# Tuning a nanobody against a BolA family regulator

The target is a BolA family transcriptional regulator from Gammaproteobacteria.

Target sequence: MSIQQSINASLKESFNPTELIIKNQSHLHKNHDEYRENSHFSVTIVSKCFEGISRINRHKMVYNSLRALLKKNIHALKIKAMTPQEYS

Starting nanobody, numbered sequentially rather than by an antibody scheme: QVQLQESGGGLVQAGGSLTLSCAVSGLTDSLSSMGWFRQAPGKEREFVAAINLVLDTTYYTDSVKGRFTISRDNAKNTVFLQMNSLKPEDTAVYYCAATDDMLLNGAYNPDSYDYWGQGTQVTVSS

Co-folded model of the target and the binder:
């Protein structure tokens, strides 16, 4: 299972999202001194689980769901976490 | 549309202290990491310190550990660099930087940052 597939599975299990878009953006950093495959991911996630929760705490929730996967040299994680109302 | 404005630079004697501030304006809702870099004449821009605004983890280059502290004001969109025990080698233009990304390992790399301030001069006399 690829790291992207593992991210997808973990977030679906944790948040039961109505929308989930994961992009591997590592190729945008290919010329950096510290380039690594699977180093940069963007996650857009829409879930009722975020209702009443601040942006910072939503990002912590997403990060905590992915902690074990982030040990694999992920350099940066962009998160956009919304409720269904915010998305529509 | 994020704009960064540094302040607090100046001339100080060796052993002294300065506090740099970075005021953030514009569409700041998505910012997740901020940092400080410095550039001395004739040298490349180098990493000084960074903070992950989501996790509150901090990062420092070795030469400033124990002397510099990065912090933030949650009520204002402002990040600070407290510089103590200043040395002539700390003389540089200091730049504030920011990005939407939660930087983990990438916090040390200037290419990880999308927004940059204009810089503030710090001069430490012997």
């Amino acid at each position: 299972m690829s790291i992207q597939q593992s991210i997808n599975a973990s977030l679906k299990e944790s948040f039961n999202p109505t929308e989930l878009i994961i992009k591997n953006q590592s190729h945008l950093h290919k010329n950096h001194d510290e380039y690594r495959e699977n180093s940069h991911f963007s996650v857009t996630i829409v879930s009722k689980c975020f209702e009443g929760i601040s942006r910072i705490n939503r990002h912590k929730m997403v990060y905590n769901s992915l902690r074990a996967l982030l040990k694999k040299n992920i350099h940066a994680l962009k998160i956009k976490a919304m409720t269904p109302q915010e998305y529509s | 549309q994020v704009q960064l404005q540094e302040s607090g630079g100046g001339l100080v004697q060796a052993g002294g202290s300065l506090t740099l501030s970075c005021a953030v304006s514009g569409l700041t809702d998505s910012l997740s990491s901020m940092g400080w870099f410095r550039q001395a004449p004739g040298k490349e821009r180098e990493f000084v310190a960074a903070i992950n605004l989501v996790l509150d983890t901090t990062y420092y280059t070795d030469s400033v550990k124990g002397r510099f502290t990065i912090s933030r004001d949650n009520a204002k969109n402002t990040v600070f660099l407290q510089m103590n025990s200043l040395k002539p080698e700390d003389t540089a233009v200091y730049y504030c930087a920011a990005t939407d990304d939660m930087l983990l390992n990438g916090a040390y790399n200037p290419d990880s940052y999308d927004y940059w301030g204009q810089g503030t001069q710090v001069t430490v006399s012997s």

Every structure and binding outcome here is a computer prediction, not a measurement.

## 1. D100G/Y108D

The starting nanobody is our template, the design to beat. In its CDR3, D100 grazes the target's K78, while Y108 has no consistent partner. Is binding lower or higher after D100G/Y108D?

Prediction: Lower, so the template stays.

G100 still only grazes K78, and D108 lands near the target's E34. Nanobody L104 and N105 gain contacts, but G106 loses its backbone hydrogen bond to target H75. Repulsion between D108 and E34 is one plausible cost, and the added flexibility of glycine is another.

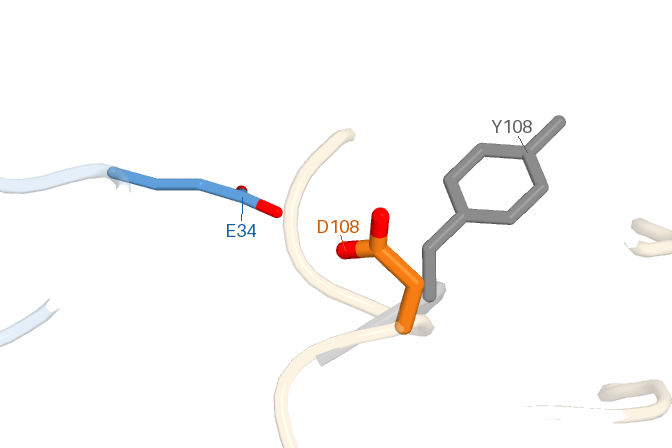
Y108D beside target E34, with the old side chain in gray, the new one in orange and the target in blue. Each close-up shows one of several predicted models, with close polar atoms joined by dashes; the description keeps to bonds found in a majority of the models.

## 2. L55G

L55, in CDR2, rests against the target's helical Y63. Would ordering L55G give me a better binder?

Prediction: No, a much worse one.

No reliable binding pose emerges. Glycine removes the side chain covering the aromatic ring and loosens the backbone, and either effect could matter.

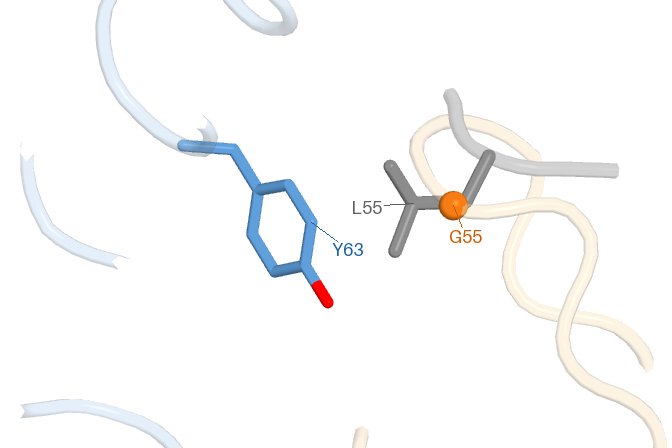
L55G next to target Y63.

## 3. L31F

L31, in CDR1, hydrogen-bonds to the target's R55 through its backbone. Would the L31F variant bind more weakly or more strongly than the template?

Prediction: Probably neither; they are roughly equal, and we keep L31.

F31 makes the same bond. A backbone interaction can survive a side-chain swap, and the ring finds no new partner.

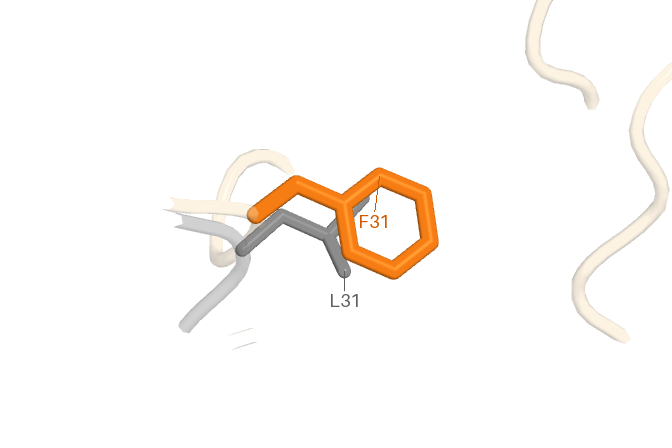
L31F, with no target residue close enough to draw.

## 4. V54Q/D101Y

V54 in CDR2 lies against the target's helical H59 and K60, and D101 in CDR3 against its K78. Would you expect V54Q/D101Y to destabilise the complex?

Prediction: Yes, likely by a wide margin.

The model cannot place this candidate with confidence. Glutamine puts a longer, polar group into a hydrophobic contact, while tyrosine removes a negative charge beside a lysine. Either could be responsible.

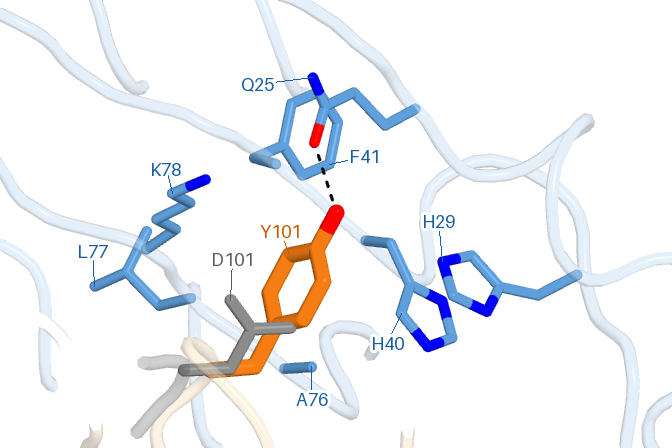
D101Y among target residues including H40, F41, L77 and K78.

## 5. D29E/G106T

D29 in CDR1 and G106 in CDR3 make backbone hydrogen bonds to target R55 and H75, respectively. Does the D29E/G106T variant lose affinity?

Prediction: No, affinity is about preserved, and the template is unchanged.

Both bonds disappear, but T106 leans on H75 and nanobody L104 reaches target L70. The new packing may offset the losses.

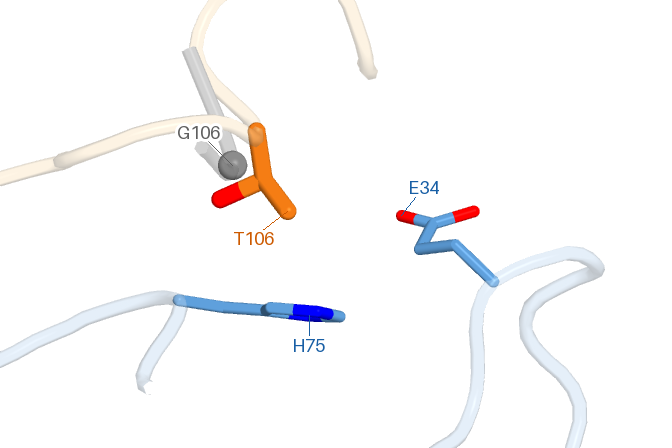
G106T with target E34 and H75.

## 6. M102A/L104I

In CDR3, M102 contacts target Y63 and L77, and L104 contacts target I74. Their backbones pair with those of L77 and H75, respectively. Is binding lower or higher after M102A/L104I?

Prediction: Much lower.

There is no dependable pose to inspect. Alanine strips away most of methionine's hydrophobic reach, a plausible cause, though the simultaneous change at 104 prevents a clean verdict.

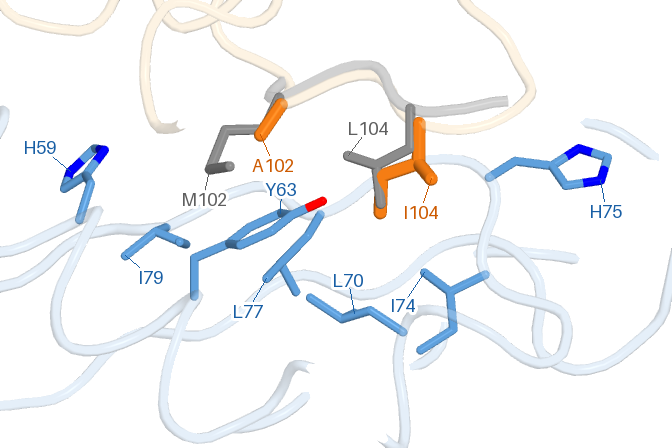
M102A/L104I amid target residues including Y63, I74, H75 and L77.

## 7. L103T

L103, in CDR3, only brushes the target's H75 and A76. Would ordering L103T improve on what I have?

Prediction: No, expect a far worse binder.

The pose becomes uncertain, which such light contacts do not explain. Leucine may help shape the loop that presents its neighbours, M102 and L104.

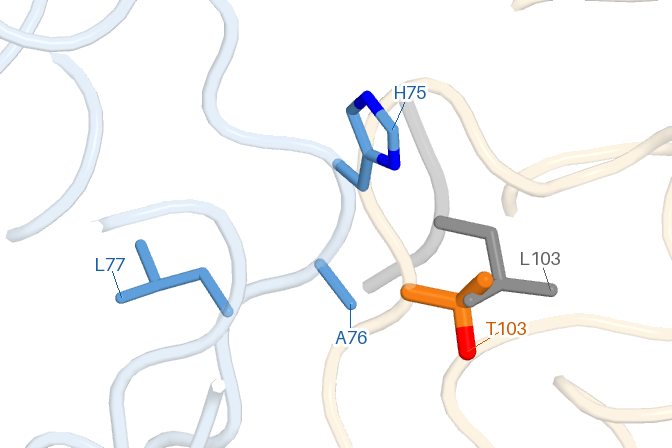
L103T laid onto the template's pose, beside target H75, A76 and L77.

## 8. L53E/L103E/G106S

L53 in CDR2 skims the target's I56. In CDR3, L103 skims target H75 and A76, and G106 bonds to the H75 backbone. Would L53E/L103E/G106S bind more weakly or more strongly?

Prediction: Far more weakly, most likely.

No convincing complex forms. Replacing leucines with charged residues could be costly wherever they are shielded from water. This fits a hydrophobic preference at 103, although the three mutations cannot be separated.

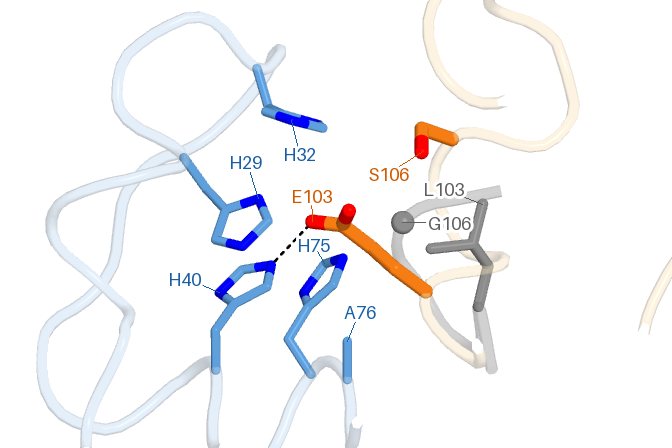
L103E/G106S near target residues including H40, H75 and A76.

## 9. S32E

S32, in CDR1, hydrogen-bonds to the target's R55. Would you expect S32E to destabilise the complex?

Prediction: No, stability likely stays about the same, so S32 remains.

E32 forms a salt bridge with R55 and both touches and hydrogen-bonds to target H59, while nanobody L31 loses its bond to R55. That loss, plus the cost of pulling a charge out of water, may cancel the gains.

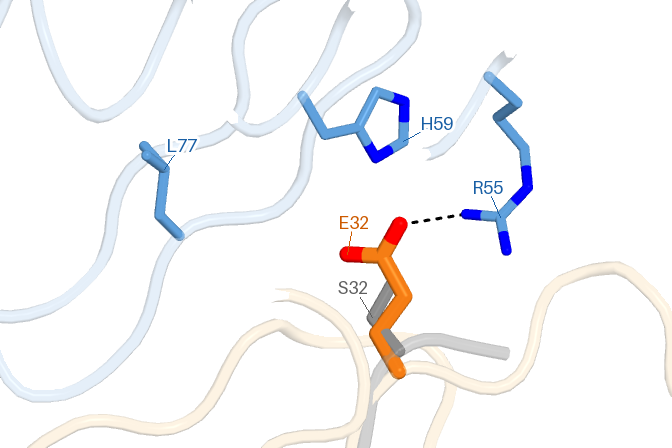
S32E with target R55, H59 and L77.

## 10. M102F

Back in CDR3, M102 nestles against target Y63 and L77 and pairs with the L77 backbone. Does the M102F variant lose affinity?

Prediction: Yes, a great deal.

The model finds no trustworthy pose. Being hydrophobic is apparently not enough here: flexible methionine may fit a space that a rigid ring cannot.

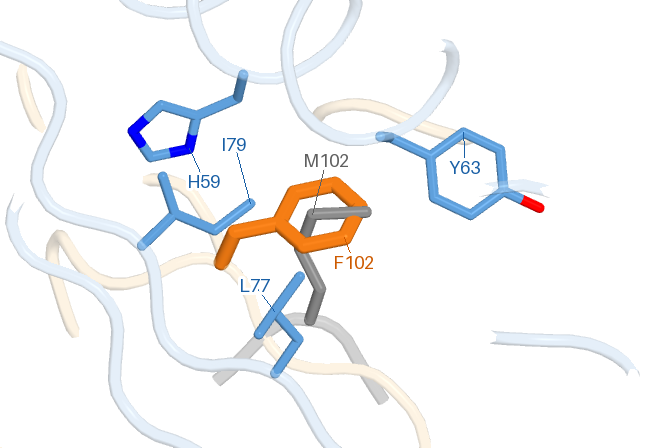
M102F among target H59, Y63, L77 and I79.

## 11. D100E/N105K/S112D

Within CDR3, D100 just reaches target K78, N105 sits against target H75, and S112 has no lasting contact. Is binding lower or higher after D100E/N105K/S112D?

Prediction: Higher, and this candidate becomes the template.

The longer E100 forms a salt bridge with K78. K105 keeps touching H75 and hydrogen-bonds to the target backbone at K71, K72 and H75. D112 bonds to target H29 and H40, and nanobody L104 reaches target L70. Extra reach and well-matched polar partners probably help, but no single mutation can claim the credit.

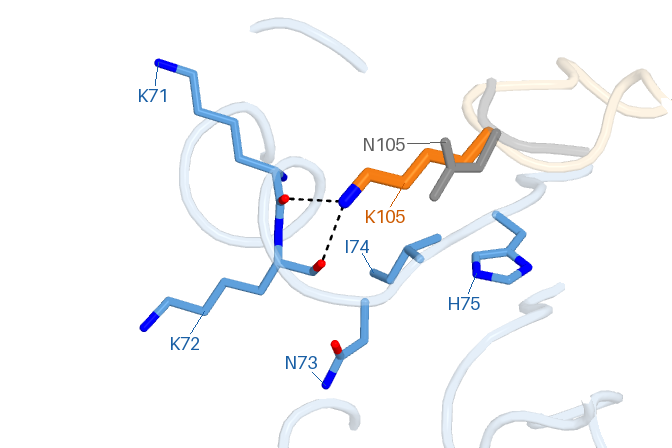
N105K beside the target stretch from K71 to H75.

## 12. D29I/Y108V/D112Y

In the new template, D29 bonds through its backbone to target R55, Y108 hydrogen-bonds to target E34, and D112 to target H29 and H40. Would ordering D29I/Y108V/D112Y give me a better binder?

Prediction: No, an equivalent one, so none of these is carried forward.

I29 and V108 have no steady partners, and nanobody L31 and S32 lose their bonds to R55. However, Y112 settles among target H29, H32, H40 and H75, bonding to the last, while L31 and M102 add contacts with the target helix. Packing seems to compensate for lost polar interactions.

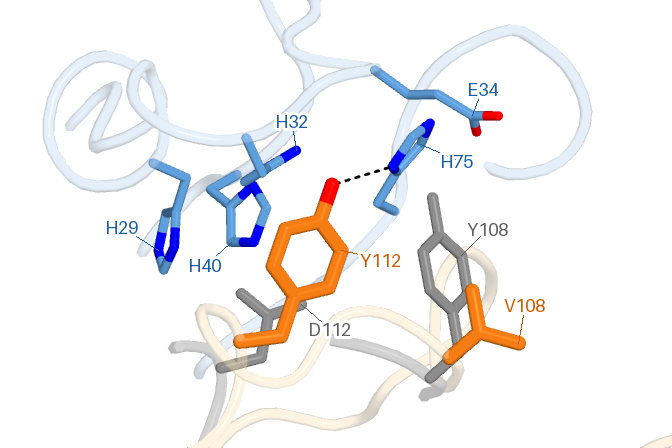
D112Y and Y108V with target H29, H32, E34, H40 and H75.

## 13. L53W/L104I

L53 lightly touches target I56. L104 now contacts target Y63, L70 and H75, pairing with the H75 backbone. Would L53W/L104I bind more weakly or more strongly than the template?

Prediction: Much more weakly, most likely.

W53 only grazes target R55 and I56, and nanobody S32 loses its bond to R55. I104 keeps the backbone pairing but lies against target L70 and A76, giving up Y63. Tryptophan's bulk or isoleucine's branching may suit this pose poorly.

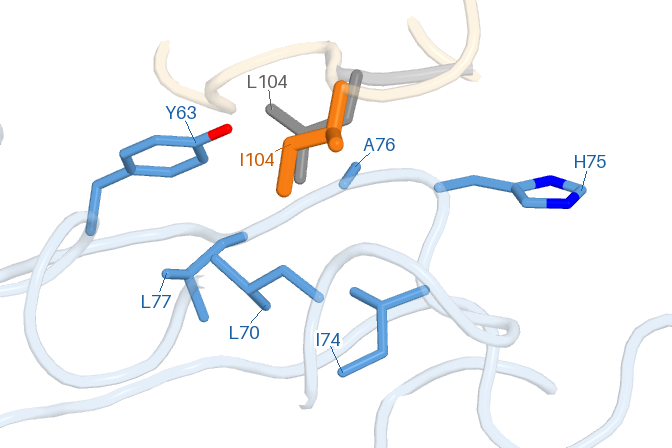
L104I among target residues including Y63, L70, H75 and A76.

## 14. L55P/Y108E

L55 still covers target Y63, and Y108 hydrogen-bonds to target E34. Would you expect L55P/Y108E to destabilise the complex?

Prediction: No, it is likely stabilised, making this the new template.

P55 keeps the Y63 contact, E108 has no stable partner, and the pose shifts. CDR1 loses its hydrogen bonds to target R55, but nanobody S30 and L53 meet target I56, and S32 bonds to target H59. CDR3 slides along the target strand, so M102 now pairs with I79 and L104 with L77.

Proline may stiffen CDR2 while preserving a compact hydrophobic contact, and E108 may disfavor the old pose near E34. Either could drive the move.

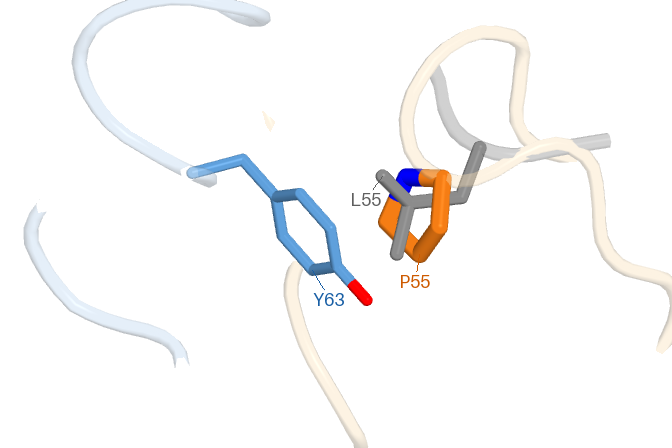
L55P against target Y63.

## 15. L104I

In the shifted pose, L104 sits against target Y63, L70 and L77 and pairs with the L77 backbone. Does the L104I variant lose affinity?

Prediction: No, it gains affinity and becomes the template.

I104 keeps the same partners, and nanobody K105 stops leaning on L70, so the contacts offer little explanation. Isoleucine favors extended backbones, which may suit the strand pairing. Candidates 6 and 13 also carried L104I, but with other mutations and on templates in the earlier pose.

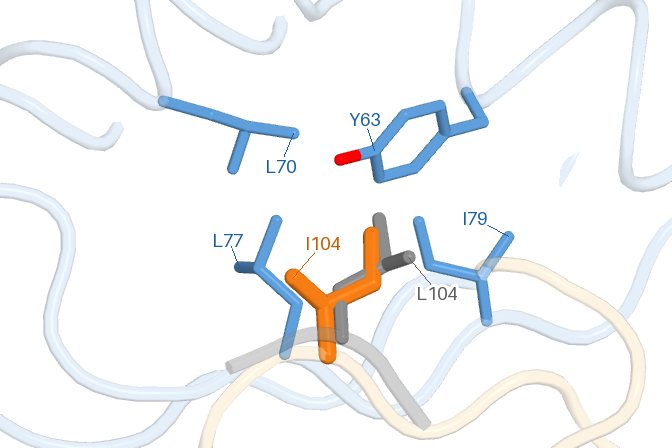
L104I with target Y63, L70, L77 and I79.

## 16. M102Q/N109Y

M102 now fits among target H59, V62, Y63 and I79, pairing with the I79 backbone. N109, also in CDR3, brushes target H40. Is binding lower or higher after M102Q/N109Y?

Prediction: Much lower, so the template stands.

Q102 keeps the backbone pairing and bonds to the H59 backbone, but loses side-chain packing with V62, Y63 and I79. Y109 gains contacts with target H29, H40 and A76, and nanobody E100 forms a salt bridge with target R55. These additions probably cannot repay putting a polar amide in a hydrophobic pocket, though Y109 may carry its own cost.

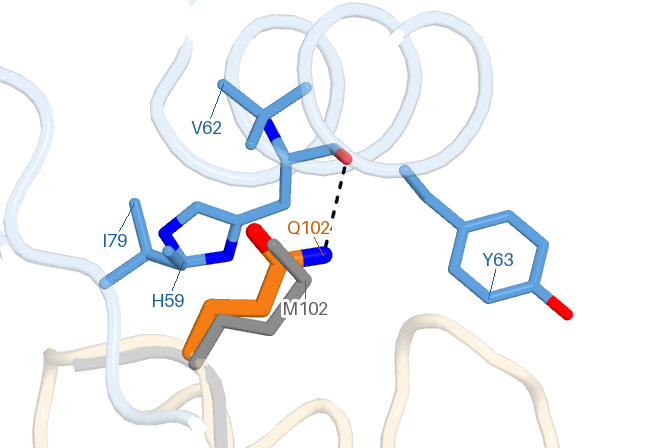
M102Q among target H59, V62, Y63 and I79.

## 17. L31F/P55Y

L31 now grazes target I56, and P55 rests on target Y63. Would ordering L31F/P55Y give me a better binder?

Prediction: No, a far worse one, and we keep the template.

F31 still only grazes I56, while Y55 touches target K60 as well as Y63. Nanobody D29 loses the salt bridge it makes with target R55 in this template, and V54 replaces L53 against I56. P55Y is the likelier culprit, through added bulk or lost rigidity, although L31F was tested alone only in the earlier pose.

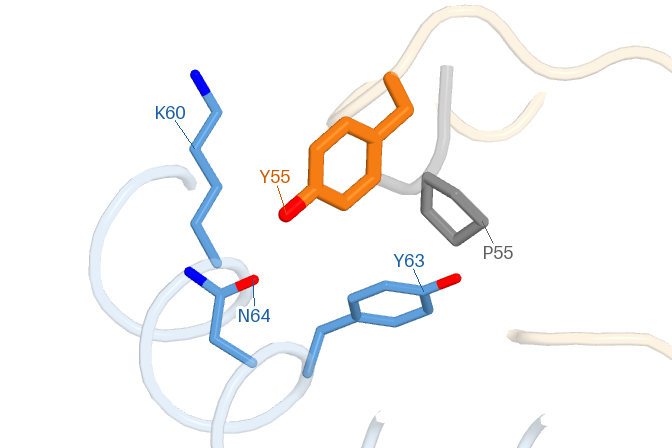
P55Y beside target K60, Y63 and N64.

## What this target wants

The best design is candidate 15, which carries L55P/D100E/L104I/N105K/Y108E/S112D. It has a confidently modelled interface and is predicted to bind far better than the starting nanobody.

Final sequence: QVQLQESGGGLVQAGGSLTLSCAVSGLTDSLSSMGWFRQAPGKEREFVAAINLVPDTTYYTDSVKGRFTISRDNAKNTVFLQMNSLKPEDTAVYYCAATEDMLIKGAENPDDYDYWGQGTQVTVSS

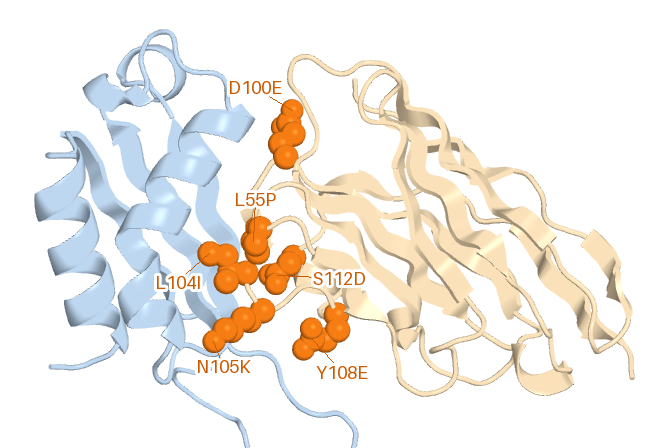
The final complex, with the target in pale blue, the nanobody in pale orange and the mutated side chains as orange spheres.

The predictions favor a CDR3 that pairs with the target strand at L77 and I79 while filling the hydrophobic surface around V62, Y63 and L70. That means flexible methionine at nanobody position 102, leucine at 103 and, in the final pose, isoleucine at 104. CDR2 covers the target helix from I56 to Y63 with modestly sized nonpolar residues: L53, V54 and P55.

Around this core, the modelled interface matches acids to the target's basic residues. Nanobody D29 meets R55, D101 meets K78 and K80, and D114 meets K78. Nanobody S32 hydrogen-bonds to target H59, and K105 to the target's L70 backbone. E100 and E108 have no steady partners in the final pose, so their individual value is uncertain.

The clearest predicted things to avoid in the nanobody are glycine at 55, phenylalanine at 102 and threonine at 103. Combined mutations also caution against small or polar residues at 102, polar residues at 53 and 54, and large aromatics at 53, 55 and 101. Extra contacts at the edges do not reliably improve predicted binding, so the hydrophobic core and its backbone pairing come first.